User: Which surface of the target, a DUF7716 domain-containing protein from Polyangia, does this 92-residue minibinder cover?

Target: MNLIDAVAMIHTLDQELAICAKRPWTGDAECVTVMLDRSDKVPTATTDAGFEYLLEVHVALEVLEVFGDREPTLDQKLRLIIFYAENDAFPDWVYDD

Starting binder: SREAREQLLYAIKKALEEAPDPDALYRYVVDIVERFLERHGLDSSDFKRKVSKSYRAAKAEAKSEGSASRAMRRFKRRVKIELAKLLRKLRA

Structure prediction before any mutation:
Amino acid sequence: MNLIDAVAMIHTLDQELAICAKRPWTGDAECVTVMLDRSDKVPTATTDAGFEYLLEVHVALEVLEVFGDREPTLDQKLRLIIFYAENDAFPDWVYDD
Amino acid sequence: SREAREQLLYAIKKALEEAPDPDALYRYVVDIVERFLERHGLDSSDFKRKVSKSYRAAKAEAKSEGSASRAMRRFKRRVKIELAKLLRKLRA
Repeated sequence: MNLIDAVAMIHTLDQELAICAKRPWTGDAECVTVMLDRSDKVPTATTDAGFEYLLEVHVALEVLEVFGDREPTLDQKLRLIIFYAENDAFPDWVYDD
Repeated sequence: SREAREQLLYAIKKALEEAPDPDALYRYVVDIVERFLERHGLDSSDFKRKVSKSYRAAKAEAKSEGSASRAMRRFKRRVKIELAKLLRKLRA
């Protein structure tokens, strides 16, 4: 599965799973969904395979709430999720219509 | 106006960076947004209600699991989201 596919189907994913992706984080990035361990860490097998924590599914869904009643494109959702995962902050264009 | 919006964003960004715990963040954010909306003749009750709900959830989570850092991150995220929604309403 790649990252754009995960975003496209995000409402069907288990909210408790973490999305992990290989760098560089683009729509084509290989990604997996995994359960974090009891310490909220990515399992060693996943990090050994080259995947890094991006966001938990429920966090990504909360981030997407910022669109409100707007109907974002898949690319807008993807760019927002990646930006938020990298910056722990919203990009400036979220505040503009 | 763009300048007023930028000033609000800057003030909230500083509050997010400087607040040591959910109690301080809640007080900073509510004070900043209340003063801003009052200057513009606007009601703050909806914003305060939503942020207050998240604040109470963050305090409960921090106590039960010793997960203070995770609770604070979740609360900060909710503040950012509600601010974005507020700013878009002000443009309409």

Model: It covers a largely helical surface where the target's V59, F90 and Y95 lie among acidic residues such as E62, E65 and D88. The binder's helix 4 makes most of the contacts. All structures and binding effects here are computed, not measured.

User: The first step mutates the binder with L9A+R78M+I81M. What happens?

Model: L9 in helix 1 rests against target Y95. In helix 4, R78 forms a salt bridge with target E65, and I81 touches target E62 and F90. The combination ranks lower, so the start remains the running best. A9 loses steady contact, M78 meets target E62, and M81 lies against target E65, V66 and F90. Lost salt bridges to target E65, from both R78 and binder K85, may contribute.

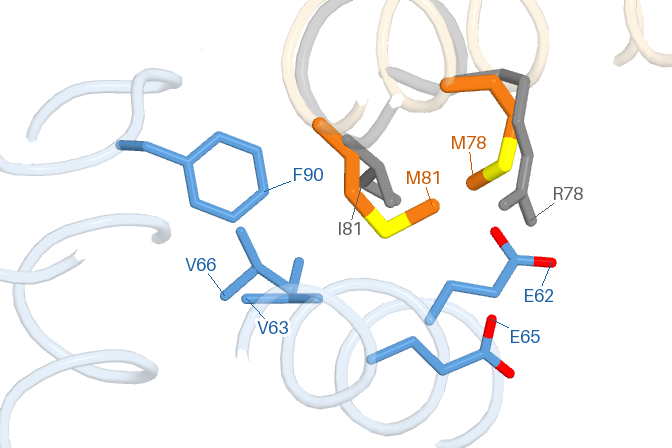
I81M+R78M near target E62, E65, V66 and F90, with old side chains gray, new ones orange and target residues blue. Only one of the repeated predictions is pictured each time, with dashes for its possible hydrogen bonds; the description keeps to bonds found in a majority of the models.

User: What about A84V?

Model: A84, in helix 4, touches only target Y95. The mutation brings a large predicted gain and is carried forward. Valine reaches target V66, F90 and V94 as well as Y95, so its extra methyl groups probably fill a hydrophobic hollow that alanine leaves open.

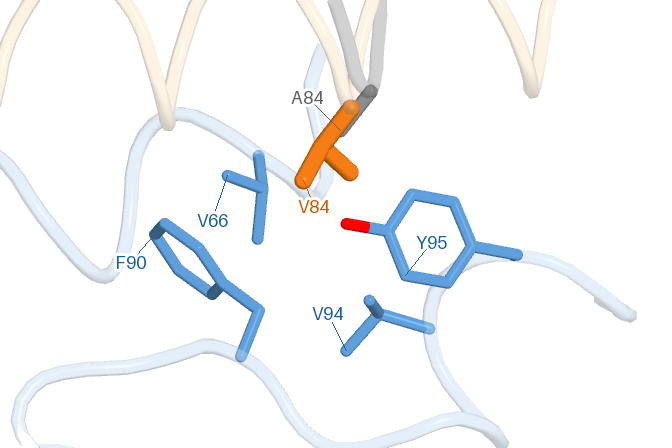
A84V with target V66, F90, V94 and Y95.

User: And V84L+R91M?

Model: V84 sits in that hollow, while R91, in the closing loop, touches target D96 and hydrogen-bonds to its backbone. The pair ranks far lower and is dropped. L84 loses target V94, and M91 only grazes target Y95. Leucine may fit the hollow poorly, though either mutation could be responsible.

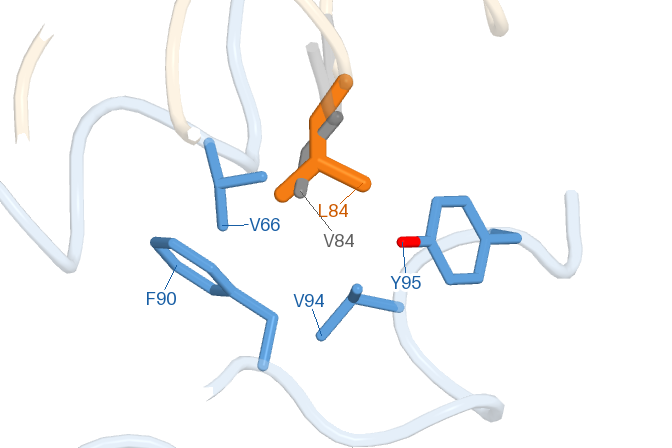
V84L with target V66, F90, V94 and Y95.

User: How does I81V+R88V fare?

Model: I81 now touches target E62, V66 and F90. R88, also in helix 4, hydrogen-bonds to the backbone of target V94 and D97 but lies near the like-charged target R70. The ranking hardly moves, and the running best stands. V81 keeps the same partners, while V88 meets target R70 and Y95. Relief of repulsion may offset the lost hydrogen bonds.

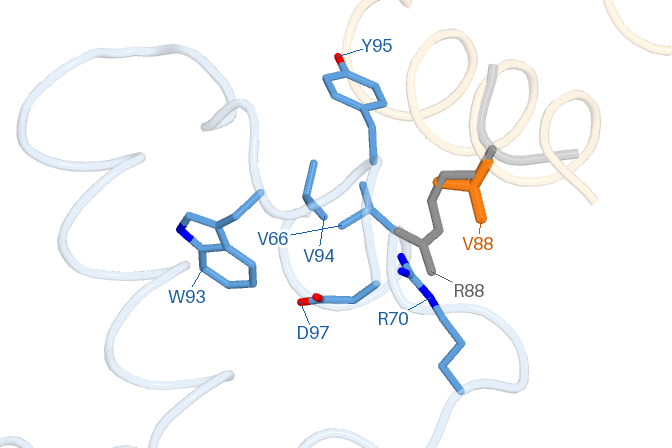
R88V with target R70, V94, Y95 and D97.

User: What does K80R do?

Model: K80, in helix 4, forms a salt bridge with target D88, hydrogen-bonds to its backbone and to target Y84, and leans on target F90. Arginine ranks about the same and is not kept. It preserves the hydrogen bonds and touches target A89 and F90 but loses the salt bridge, apparently an even trade.

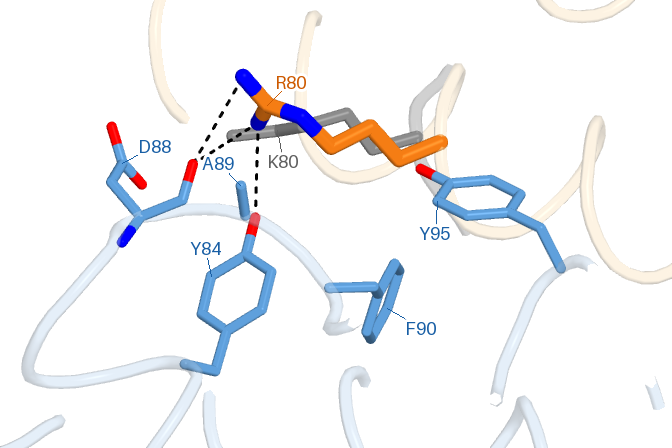
K80R with target Y84, D88, A89 and F90.

User: And R91A?

Model: R91 contacts target D96. The prediction is essentially unchanged, so arginine stays. Alanine merely brushes target Y95, suggesting that the D96 contact matters little. That also makes V84L the likelier cause of the loss with V84L+R91M.

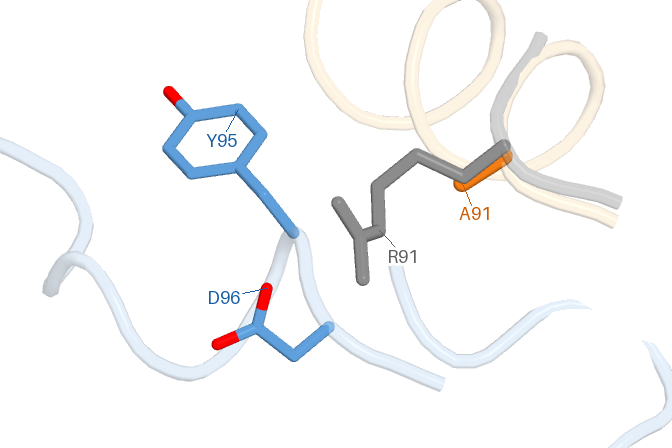
R91A with target Y95 and D96.

User: What follows from R78L?

Model: R78 pairs with target E65. The mutation is predicted to destabilize the complex and is discarded. Leucine makes only glancing contact with target E62, and a nonpolar side chain probably cannot replace a positive charge beside these acids.

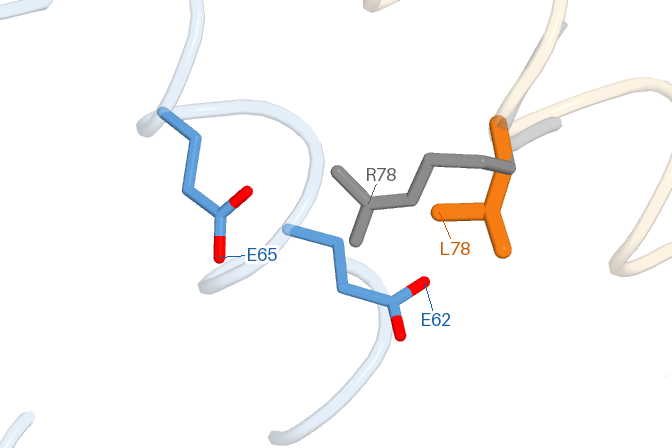
R78L with target E62 and E65.

User: How about R88Q?

Model: R88 lies against target R70, V94 and D97. Glutamine ranks level with it, leaving the running best in place. Q88 hydrogen-bonds to the backbone of target V66 and V94. Removing the like-charge pairing seems insufficient by itself for a predicted gain.

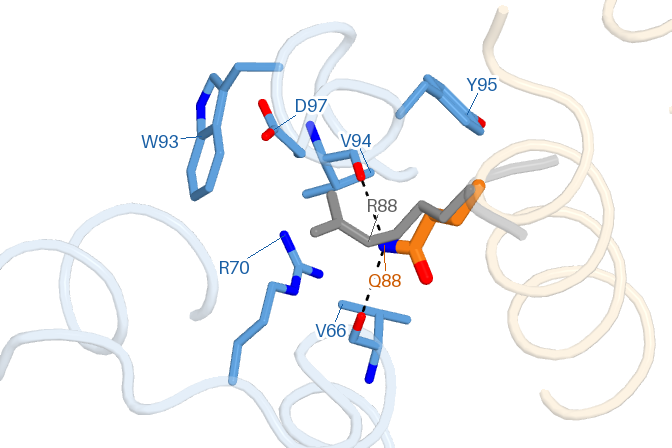
R88Q with target V66, R70, V94 and D97.

User: What about P22L+R88L?

Model: P22, in helix 2, has no lasting target contact, and R88 still meets target R70, V94 and D97. This pair ranks higher and becomes the running best. L22 stays off the interface, L88 rests on target R70 and Y95, and binder R91 gains a salt bridge with target D97. Leucine at 88 may pack more fully than valine or glutamine, but a contribution from P22L cannot be excluded.

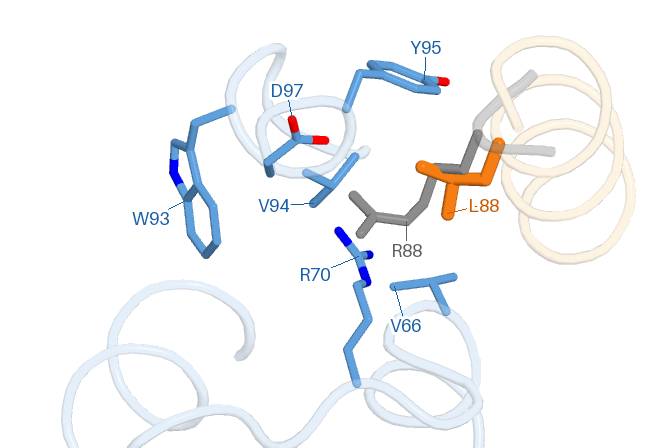
R88L with target R70, V94, Y95 and D97.

User: What happens with K80V?

Model: K80 makes polar contacts with target Y84 and D88 and lies along target F90. The predicted loss is large, so lysine stays. Valine retains only the F90 contact. Since arginine is tolerated, this position probably needs a long side chain with a positive, hydrogen-bonding tip.

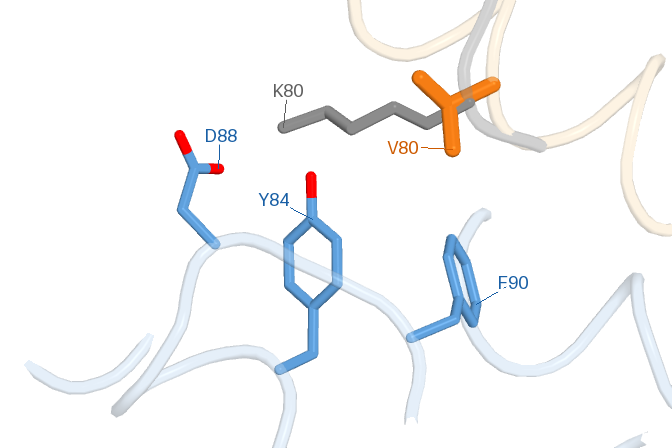
K80V with target Y84, D88 and F90.

User: And R77V?

Model: R77, in helix 4, touches target V59 and forms a salt bridge with target E62. Valine ranks lower and is set aside. It still touches V59, which points to the missing charge pair as the likely cost.

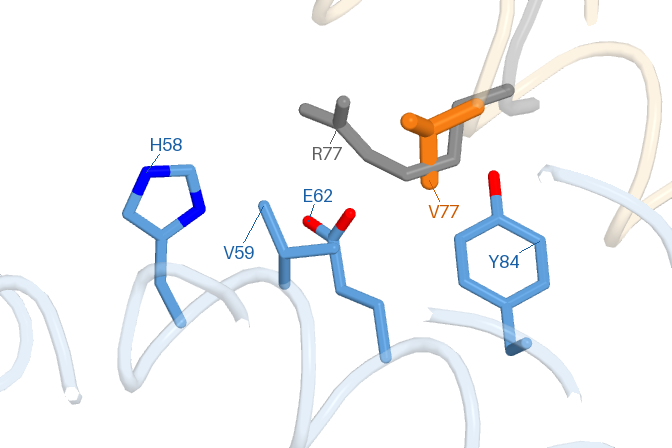
R77V with target V59 and E62.

User: How does R77K+L88M compare?

Model: R77 contacts target V59 and E62, and L88 contacts target R70 and Y95. Together the mutations are predicted to destabilize the complex greatly, and neither is kept. K77 keeps target V59 but trades E62 for target Y53 and E56, while M88 shifts to target V66 and V94. Keeping a charge may not suffice when its partner changes, although the two effects cannot be separated.

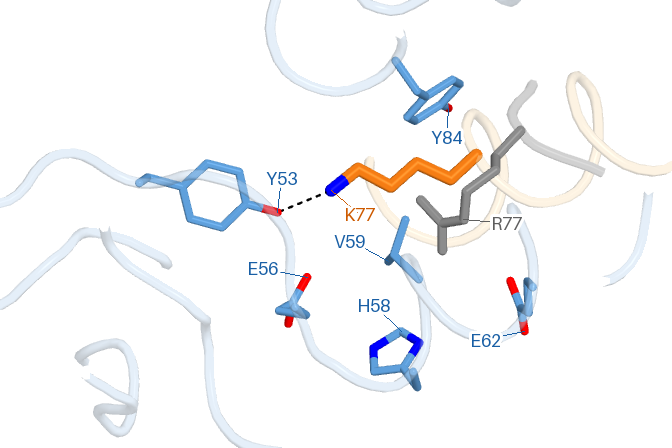
R77K with target Y53, E56, V59 and E62.

User: What about L9H+Y55H+R91P?

Model: L9 now only skims target Y95, Y55 in helix 3 has no steady partner on the target, and R91 engages target Y95 and D97. There is no clear predicted change, and the running best holds. H9 hydrogen-bonds to target Y95, while H55 and P91 make no lasting contact. The new bond may balance what is lost at 91.

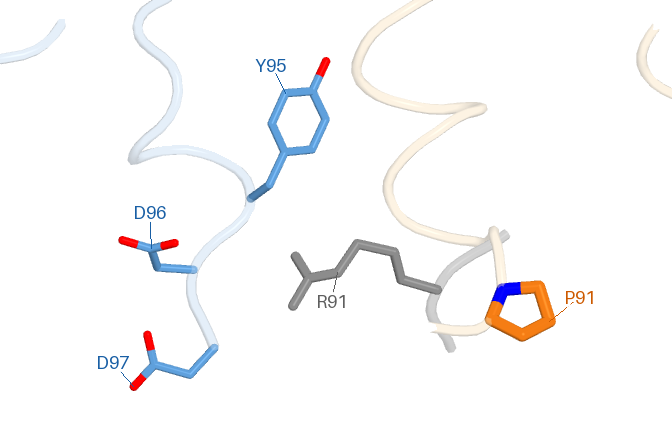
R91P with target Y95, D96 and D97.

User: And L9H+L37S+K85L?

Model: L9 skims target Y95, L37 in helix 2 is off the interface, and K85 in helix 4 forms a salt bridge with target E65. The result is a predicted gain, and all three are carried forward. H9 again hydrogen-bonds to target Y95, S37 makes no steady contact, and both L85 and binder I81 settle against target V66. Broader hydrophobic packing may outweigh the lost salt bridge, but no mutation here is tested alone.

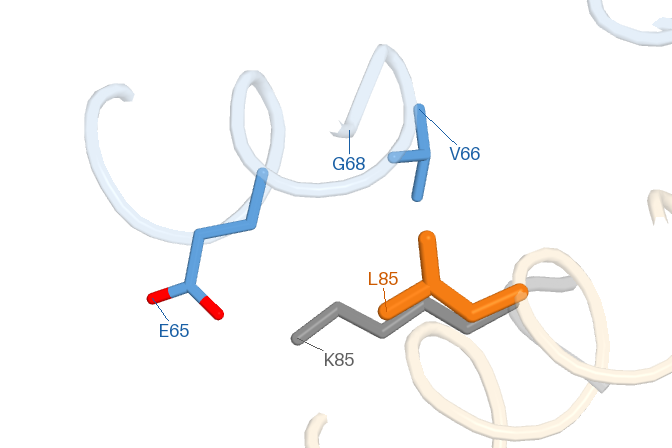
K85L with target E65, V66 and G68.

User: What does I81V+A92R do?

Model: I81 touches target E62, V66 and F90, while the binder's terminal A92 has no regular contact. The pair ranks about the same and is not adopted. V81 keeps target V66 and F90, and R92 hydrogen-bonds to the backbone of target Y95. The smaller branched residue seems to preserve the useful packing.

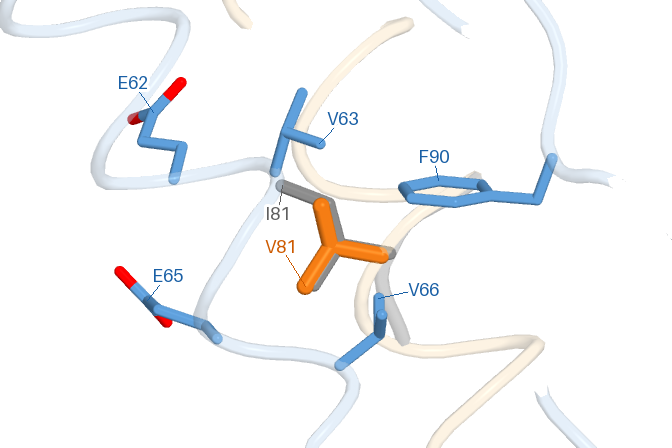
I81V with target E62, V66 and F90.

User: How about R49L+E65P+A92R?

Model: None of these binder residues, R49 in helix 3 or E65 and A92 in loops, steadily touches the target. The step is neutral in the predictions and is not kept. L49 and P65 remain off the interface, while R92 bonds to the backbone of target Y95 and pairs with target D97. The contacts do not explain why this brings no benefit.

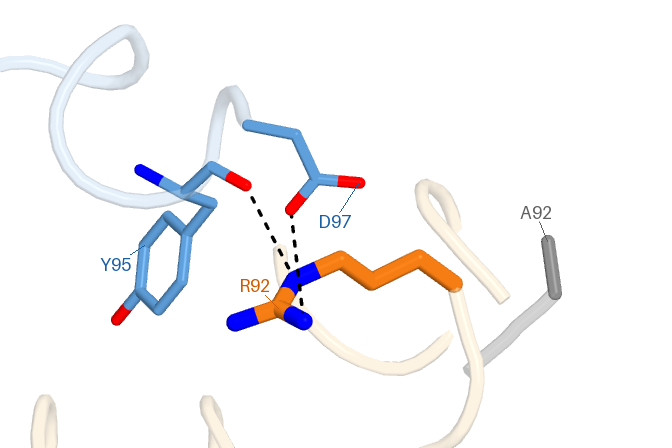
A92R with target Y95 and D97.

User: Which design is best overall?

Model: It carries L9H+P22L+L37S+A84V+K85L+R88L, ranks far higher than the start, and has a confidently predicted interface.

Its sequence: SREAREQLHYAIKKALEEAPDLDALYRYVVDIVERFSERHGLDSSDFKRKVSKSYRAAKAEAKSEGSASRAMRRFKRRVKIELVLLLLKLRA

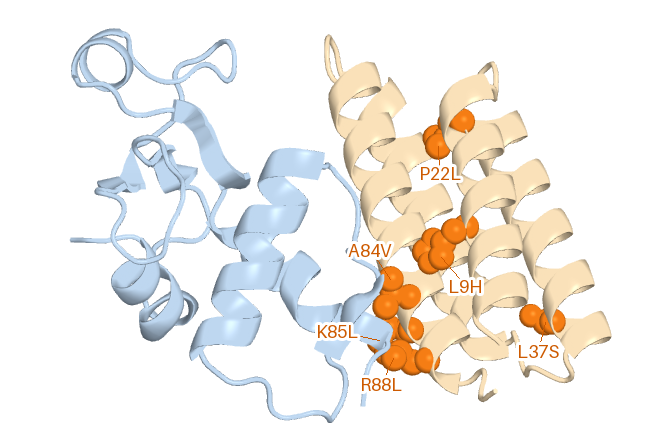
The whole final complex, with the target pale blue, the binder pale orange and side chains that differ from the start as orange spheres.

User: What does this target want from a binder?

Model: The predictions favor a helix with a hydrophobic face against target V66, F90 and Y95. Valine at binder position 84 has the clearest support, with isoleucine or valine at 81. Leucines at 85 and 88, and a histidine at 9 bonding to target Y95, belong to combinations predicted to stabilize the complex.

Beside that face, they favor long, positive binder side chains: R77 for target E62, R78 for target E65, and lysine or arginine at 80 for target D88. Positions 91 and 92 appear tolerant. Avoid shorter nonpolar residues at 77, 78 and especially 80, and be wary of leucine at 84, lysine at 77 and methionine at 88, each part of a pair with a large predicted loss.